The binder covers a mixed surface of strands, helices and loops on bacterial HisF, a subunit of imidazole glycerol phosphate synthase. Much of this surface is nonpolar, with charged residues scattered along it. All structures and outcomes here are computed rather than measured, and real binding may differ.

Target sequence: MSVNTAAVLNPDLLSKASAMFGSVHVVAAIDAKKQEDGRYAVYINGGRKKTNLNAVDWAKKCEELGAGEILLTSMDRDGKKSGFDLELTKSVSQAVSIPVTASGGAGSIKDFYDVLTEGYADAALAASLFHFHELDITELKRALRDKGIAVNI

Starting minibinder, 82 residues: RPPRIRELEILRKKPDDRPRVFLAADGRIGASVGENGLSKLVSAEEDDDESFEYFLRVVRRELGPSDDLLDKAREFRREIRQ

A model of the two together, with the target as the first chain:
Amino acid sequence: MSVNTAAVLNPDLLSKASAMFGSVHVVAAIDAKKQEDGRYAVYINGGRKKTNLNAVDWAKKCEELGAGEILLTSMDRDGKKSGFDLELTKSVSQAVSIPVTASGGAGSIKDFYDVLTEGYADAALAASLFHFHELDITELKRALRDKGIAVNI
Amino acid sequence: RPPRIRELEILRKKPDDRPRVFLAADGRIGASVGENGLSKLVSAEEDDDESFEYFLRVVRRELGPSDDLLDKAREFRREIRQ
Repeated sequence: MSVNTAAVLNPDLLSKASAMFGSVHVVAAIDAKKQEDGRYAVYINGGRKKTNLNAVDWAKKCEELGAGEILLTSMDRDGKKSGFDLELTKSVSQAVSIPVTASGGAGSIKDFYDVLTEGYADAALAASLFHFHELDITELKRALRDKGIAVNI
Repeated sequence: RPPRIRELEILRKKPDDRPRVFLAADGRIGASVGENGLSKLVSAEEDDDESFEYFLRVVRRELGPSDDLLDKAREFRREIRQ
């Protein structure tokens, strides 16, 4: 673990980054895992250390501190092709006014549709090395547009 | 041996070509540049100085971001390592 602490351990880093770069350039990355009580806890150290932070509350704090976007990774779905974590993504997206990018779980065109609609995400992350050899990005964009999602082709 | 670079694609509902800097919980710094509704996220897998400088060279070469953003990333990394 680096002694130079993550934004979770030193929230002033987000404020410093926002002042230095401008908020529109600063993305706060959040790793979250569902707990036994159904709430999402923030994890750090590459997912090795649970914090006492709630993911939704931490996302709101990141926005307050000057982040211009959230990159939200579901640890429950990461590395799986079972769909994005819609509950997590919706909860965070509806709690902040800055864009949220969903990460973890992409497996099909339907998964992208669901997270961008039911999940309220502004963007979705796909691993280019593992996913798009099975799906054409043009087919994905066309299918999303056919269902009323405004994407450029 | 060159450091590992993770490349991921981001599909955005609205095209956005603004370069971005990511702050991960473990101190890693990443960047993305958007083109035609698709962004590439590039980050170093390791946090040592050699990996960071290699990451900056990859970002400059592959994504074409402004030198100003890269200089700010170097400055910020120095601050978080104090």

Each round applies its edits to the template, meaning the best design so far.

## Round 1: E9L + R20Y + F76A

Binder E9 sits in strand 1, R20 in strand 2 and F76 in helix 2. The starting design has no reliable placement on the target, so their contacts are unknown.

For binding to the target, the combination is predicted to be detrimental, and it is dropped. It removes two charges and an aromatic ring, but the variant cannot be placed either, so there are no contacts to explain the loss.

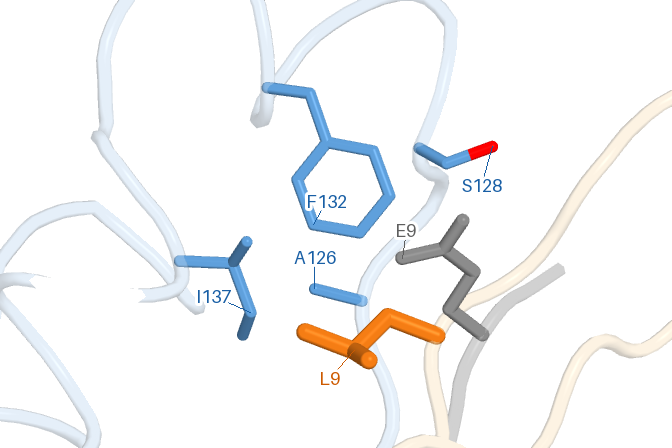
Binder edit E9L near target A126, S128, F132 and I137, with the old side chain gray, the new one orange and target residues blue. Only one of the repeated predictions is pictured each time, with dashes for its possible hydrogen bonds; the text follows the consensus of the predictions, so the two can differ.

## Round 2: K13W + R20Y

Two positive binder residues, K13 in a loop and R20 in strand 2, become aromatic. Neither has an assignable partner in the template.

Once these edits are made, the modelled interaction is undermined, and the template stays. The pose remains uncertain. R20Y is shared with round 1, which makes it a suspect without isolating it.

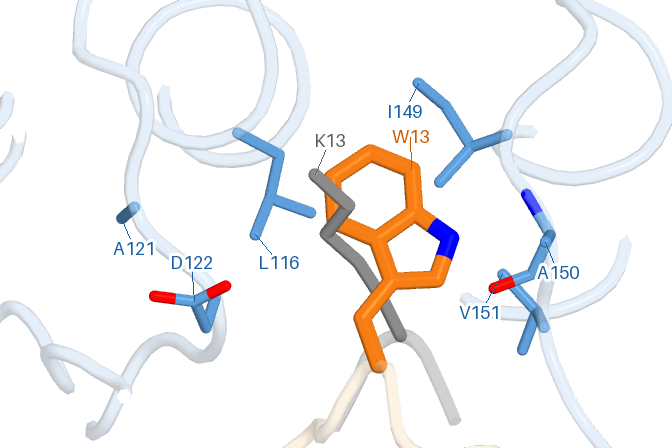
Binder edit K13W with target L116, A121, D122 and I149.

## Round 3: L11E + R20Y

Here R20Y comes with a swap of leucine for an acid in binder strand 1. What the old side chains touch is again unresolved.

Against the template, this variant loses on predicted affinity and is set aside. No dependable pose emerges. All three R20Y variants fare worse, so the arginine may be useful, though the accompanying edits could each do their own damage.

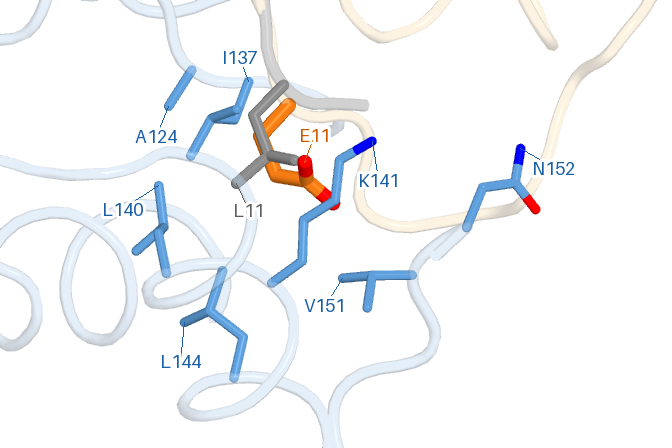
Binder edit L11E with target A124, L140, K141 and L144.

## Round 4: E7R + A25L + L41I

These edits reverse a charge in binder strand 1, enlarge a loop alanine and shift a side-chain branch in strand 4. None of the original residues has known contacts.

Toward the target, the variant is expected to be neither clearly stronger nor weaker, so the template is kept. With the placement still unsettled, harmless edits cannot be told from edits that cancel.

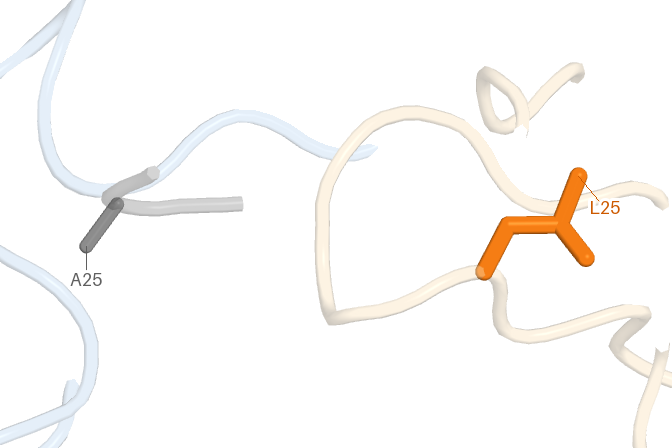
Binder edit A25L, with the old binder laid onto the new pose and no target residue close enough to draw.

## Round 5: K13R + P15L + E75D

Binder loop residue K13 and helix 2 residue E75 keep their charges but change shape, while loop position 15 gives up its rigid proline. Their partners in the template are undetermined.

For predicted binding, the set is detrimental and is not kept. A looser loop might contribute, but without a trustworthy pose that is only a guess.

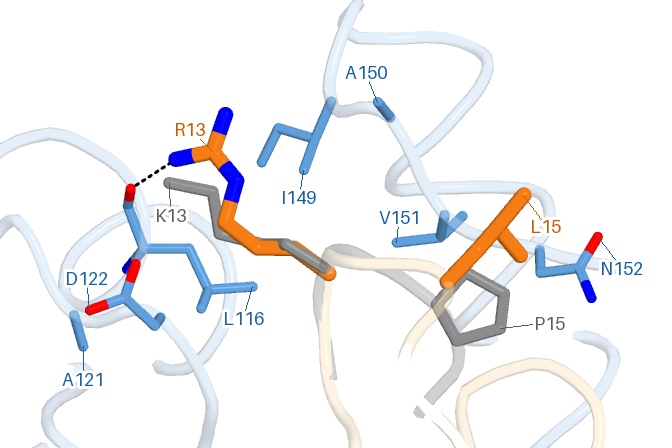
Binder edits K13R + P15L with target L116, D122, I149 and N152.

## Round 6: L8A + A24D + L38V

Two binder leucines shrink, L8 in strand 1 and L38 in strand 4, and A24 in strand 2 becomes acidic. No contacts can be assigned to the old residues.

Once these edits are made, the predicted interaction is greatly strengthened, and the variant becomes the template. The binder now takes a well-defined position. Its A8 lies against target L125 and A127, its V38 meets target I137 and K141, and its D24 just grazes target A29.

Binder strand 1 pairs through backbone hydrogen bonds with target A124 and A126, and strand 2 does so with target H25, V27 and A29. Such pairing needs a close approach, which one or both leucines may have obstructed. The three edits arrive together, so none gets individual credit.

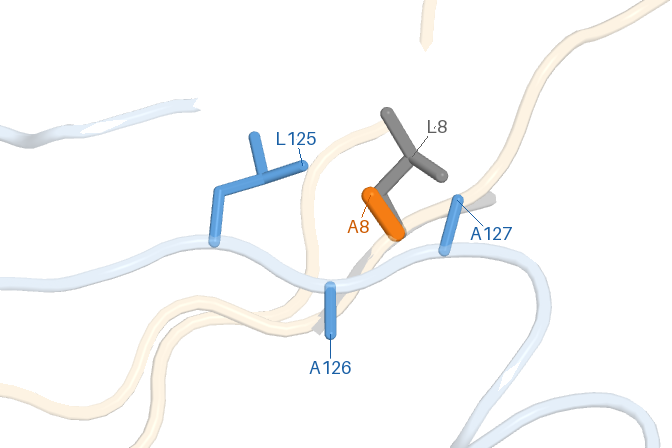
Binder edit L8A with target L125, A126 and A127.

## Round 7: P19Q + F22A + R28Y

Binder P19, in a loop, makes a backbone hydrogen bond to target H25. In the binder's strands, F22 rests on target V27 and L71, and R28 only brushes target G46.

Against the template, the variant loses heavily on predicted affinity and is discarded. Binder Q19 and Y28 keep the old contacts, but A22 now touches target S2. Binder V21 loses its backbone bond to target H25 and its packing on target F21, and both it and binder L23 pick up contacts with the target's N-terminus. Removing the ring at position 22 plausibly unsettles strand 2, although losing the proline could matter too.

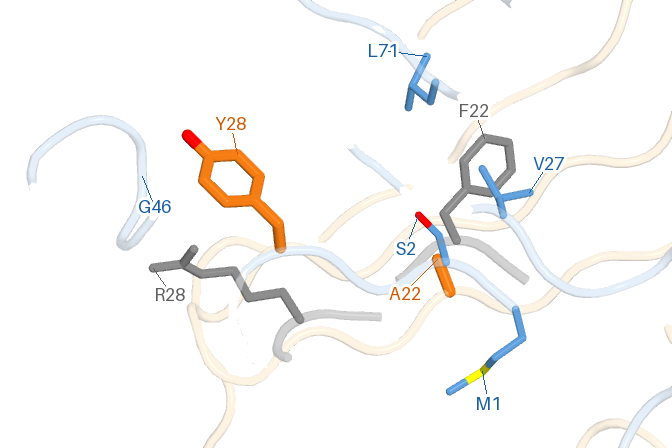
Binder edits F22A + R28Y with target M1, S2, V27, G46 and L71.

## Round 8: E9F + R12T + L23E

In binder strand 1, E9 pairs with the backbone of target A126 and touches target F130, while R12 forms a salt bridge with target E69 and contacts target A123. Binder L23 in strand 2 nestles against target L13 and L14 and pairs with target V27 and A29.

Built from the template, this variant is predicted to be by far the weaker binder, and it is dropped. It no longer docks reliably. Likely causes are a carboxylate pressed against two leucines and the loss of the salt bridge.

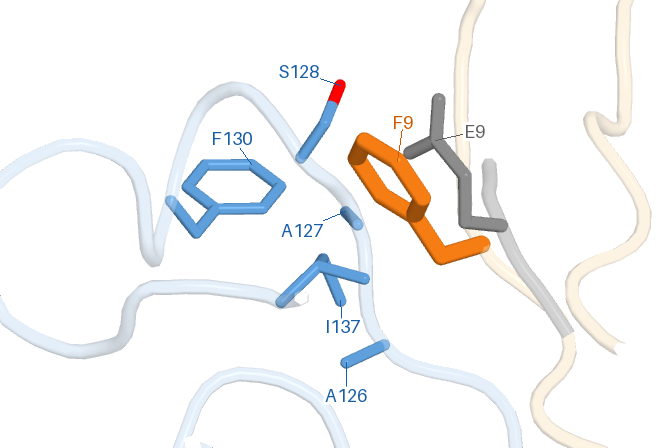
Binder edit E9F with target A126, S128, F130 and I137.

## Round 9: L11V + V38R

Both positions face one target helix. Binder L11 packs against target L140 and K141 while pairing with target A124, and binder V38 contacts target I137 and K141.

For binding to the target, the pair is computed to be strongly detrimental, so the template stands. Binder V11 keeps the backbone bond but loses the helix contacts, and R38 only skims its predecessor's partners. Valine is probably too short at 11, and arginine may be too bulky at 38 or repelled by target K141. New contacts elsewhere, such as binder L41 on target L125, do not compensate.

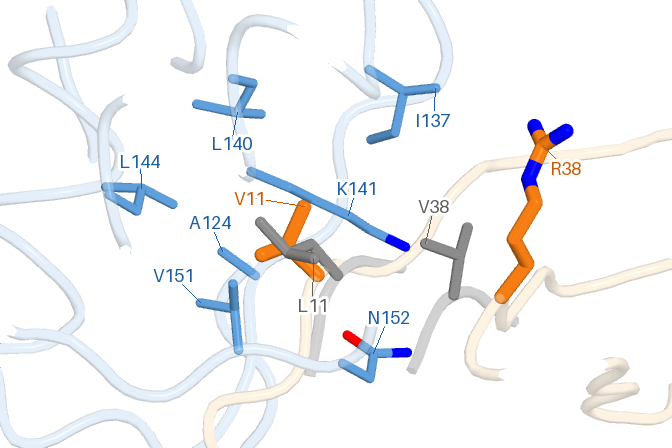
Binder edits L11V + V38R with target A124, I137, L140 and K141.

## Round 10: F76L

Binder F76, in helix 2, lies across target helix residues K16, A17, M20 and F21. Leucine is also nonpolar, but smaller.

Once F76L is made, the modelled interaction is greatly strengthened, and the edit is carried forward. Binder L76 keeps target A17, M20 and F21 and lets go of K16. Binder K72 gains a hydrogen bond to the backbone of target M20, and binder P19 now leans on target H25. This lone edit owns the gain, probably because leucine lets the two helices fit together more snugly.

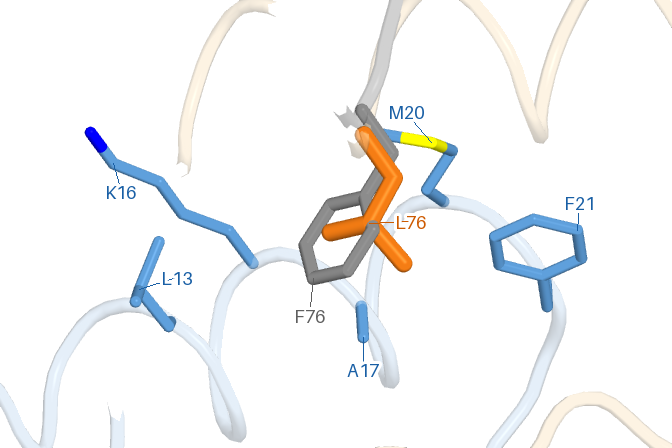
Binder edit F76L with target L13, K16, A17, M20 and F21.

## Round 11: R12N + R20I

Binder R12 and R20, on strands 1 and 2, both form salt bridges with target E69. The first also touches target A123, and the second target H25 and V27.

Against the template, the variant loses by a wide margin on expected affinity and is rejected. Its placement becomes uncertain. Neither replacement offers target E69 a positive charge, which suggests that at least one arginine helps anchor the binder.

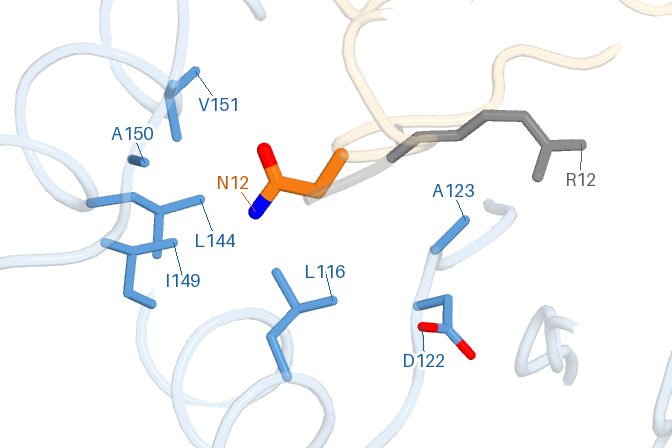
Binder edit R12N with target L116, D122, A123 and I149.

## Round 12: R18P

Binder R18, in the loop before strand 2, rests against target V24 and H25. The edit puts a proline directly ahead of binder P19.

Toward the target, the R18P variant is predicted to be much the weaker binder, and the template is unchanged. Binder P18 hardly reaches those two residues. Binder P19 also stops packing on target H25, as does binder L76 on target F21. Proline likely costs both side-chain reach and backbone freedom, with effects that spread to the helix contact.

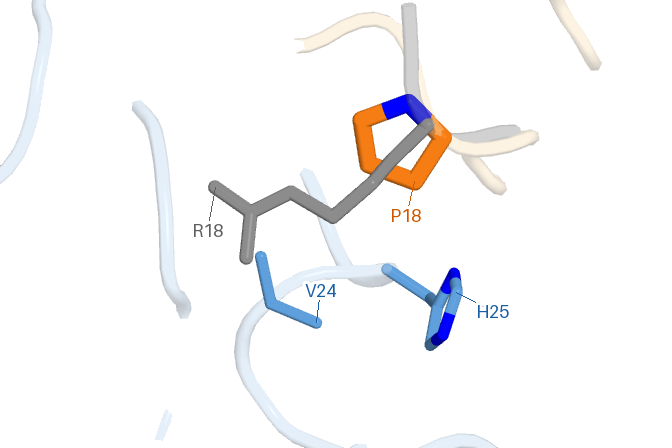
Binder edit R18P with target V24 and H25.

## Round 13: R20E + D26Y

Binder R20 bridges to target E69 and lies over target H25 and V27. Binder loop residue D26 touches target I44 and N45 and hydrogen-bonds to the backbone of target N45 and G46.

For modelled binding, these edits are severely detrimental and are not kept. No reliable pose survives. Glutamate would be expected to repel target E69, and tyrosine probably cannot reproduce aspartate's compact hydrogen bonding. Either might be enough.

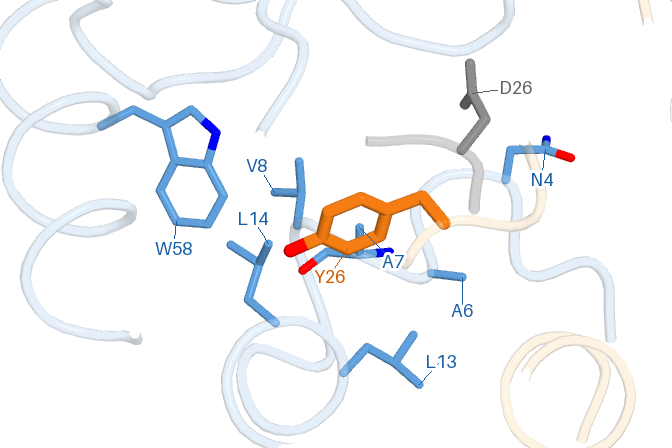
Binder edit D26Y, with the variant laid onto the earlier design's pose, near target N4, V8, L13, L14 and W58.

## Round 14: E9D + P15D + D26P

Binder E9 pairs with target A126 and touches target S128. In the binder's loops, P15 sits against target N152, and D26 holds target I44, N45 and G46.

Once the edits are made, the predicted interaction is badly undermined, so the template stays. Binder D9 retains the backbone bond and D15 adds a hydrogen bond to target N152, but P26 has no lasting contact. Nearby, binder A25 loses target I44 and binder L23 loses target L13, while binder K13 drops its bond to target A121. Losing D26 is a plausible cause, consistent with round 13, though neither round isolates it.

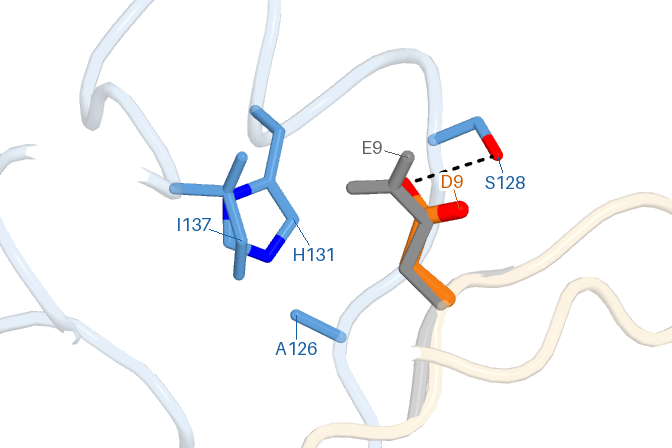
Binder edit E9D with target A126, S128, H131 and I137.

## Round 15: F22H + P65F

Binder F22 in strand 2 covers target V27 and L71. Binder P65 is in a loop with no persistent target contact.

Against the template, the variant wins on predicted affinity and replaces it. Binder H22 keeps target V27 but not L71, binder F65 makes no stable contact, and binder D26 stops packing on target N45. These contacts do not explain the gain. They do suggest that reaching target L71 is dispensable.

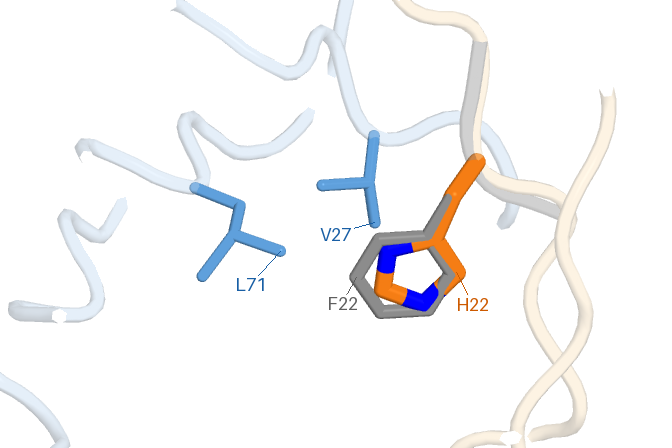
Binder edit F22H with target V27 and L71.

## Round 16: E9K

This edit reverses the charge of binder E9, which pairs with target A126 and lies against target S128 and L129.

The E9K variant is expected to bind about as strongly as the template, and it is not adopted. Binder K9 keeps the backbone bond and now touches target F130, while binder D26 regains its packing on target N45. Position 9 seems to work mainly through its backbone, which would explain why either charge serves.

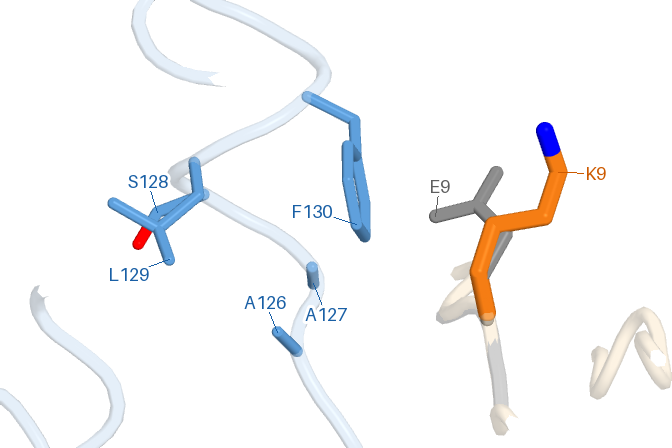
Binder edit E9K with target A126, S128, L129 and F130.

## The best design and what the target wants

The best design carries L8A + F22H + A24D + L38V + P65F + F76L. It has a confidently modelled interface and is predicted to bind far better than the start.

Final sequence: RPPRIREAEILRKKPDDRPRVHLDADGRIGASVGENGVSKLVSAEEDDDESFEYFLRVVRRELGFSDDLLDKARELRREIRQ

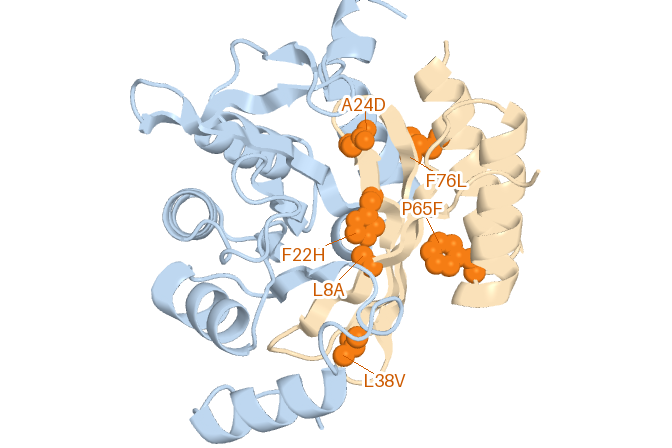
The whole final complex, with the target pale blue, the binder pale orange and side chains that differ from the start as orange spheres.

The predictions favor a binder that pairs with two target strands, using binder positions 9 and 11 against target A126 and A124, and positions 21 and 23 against target H25, V27 and A29. Nonpolar side chains of suitable size surround this pairing. The favored binder has small residues at 8 and 38, leucines at 11 and 23 to reach the target's helices, and a ring at 22 over target V27. The clearest preference is for leucine over phenylalanine at 76, facing target A17, M20 and F21.

On the polar side, the predictions favor binder arginines at 12 and 20 for target E69, arginine at 18 beside target V24 and H25, and aspartate at 26 for the backbone of target N45 and G46. Binder position 9 accepts glutamate or lysine.

They argue directly against proline at binder position 18. With less certainty, because those edits come in groups, they also disfavor stripping positive charge from 12 and 20, shortening 11, cutting 22 down to alanine, charging 23 or 38, and putting tyrosine or proline at 26.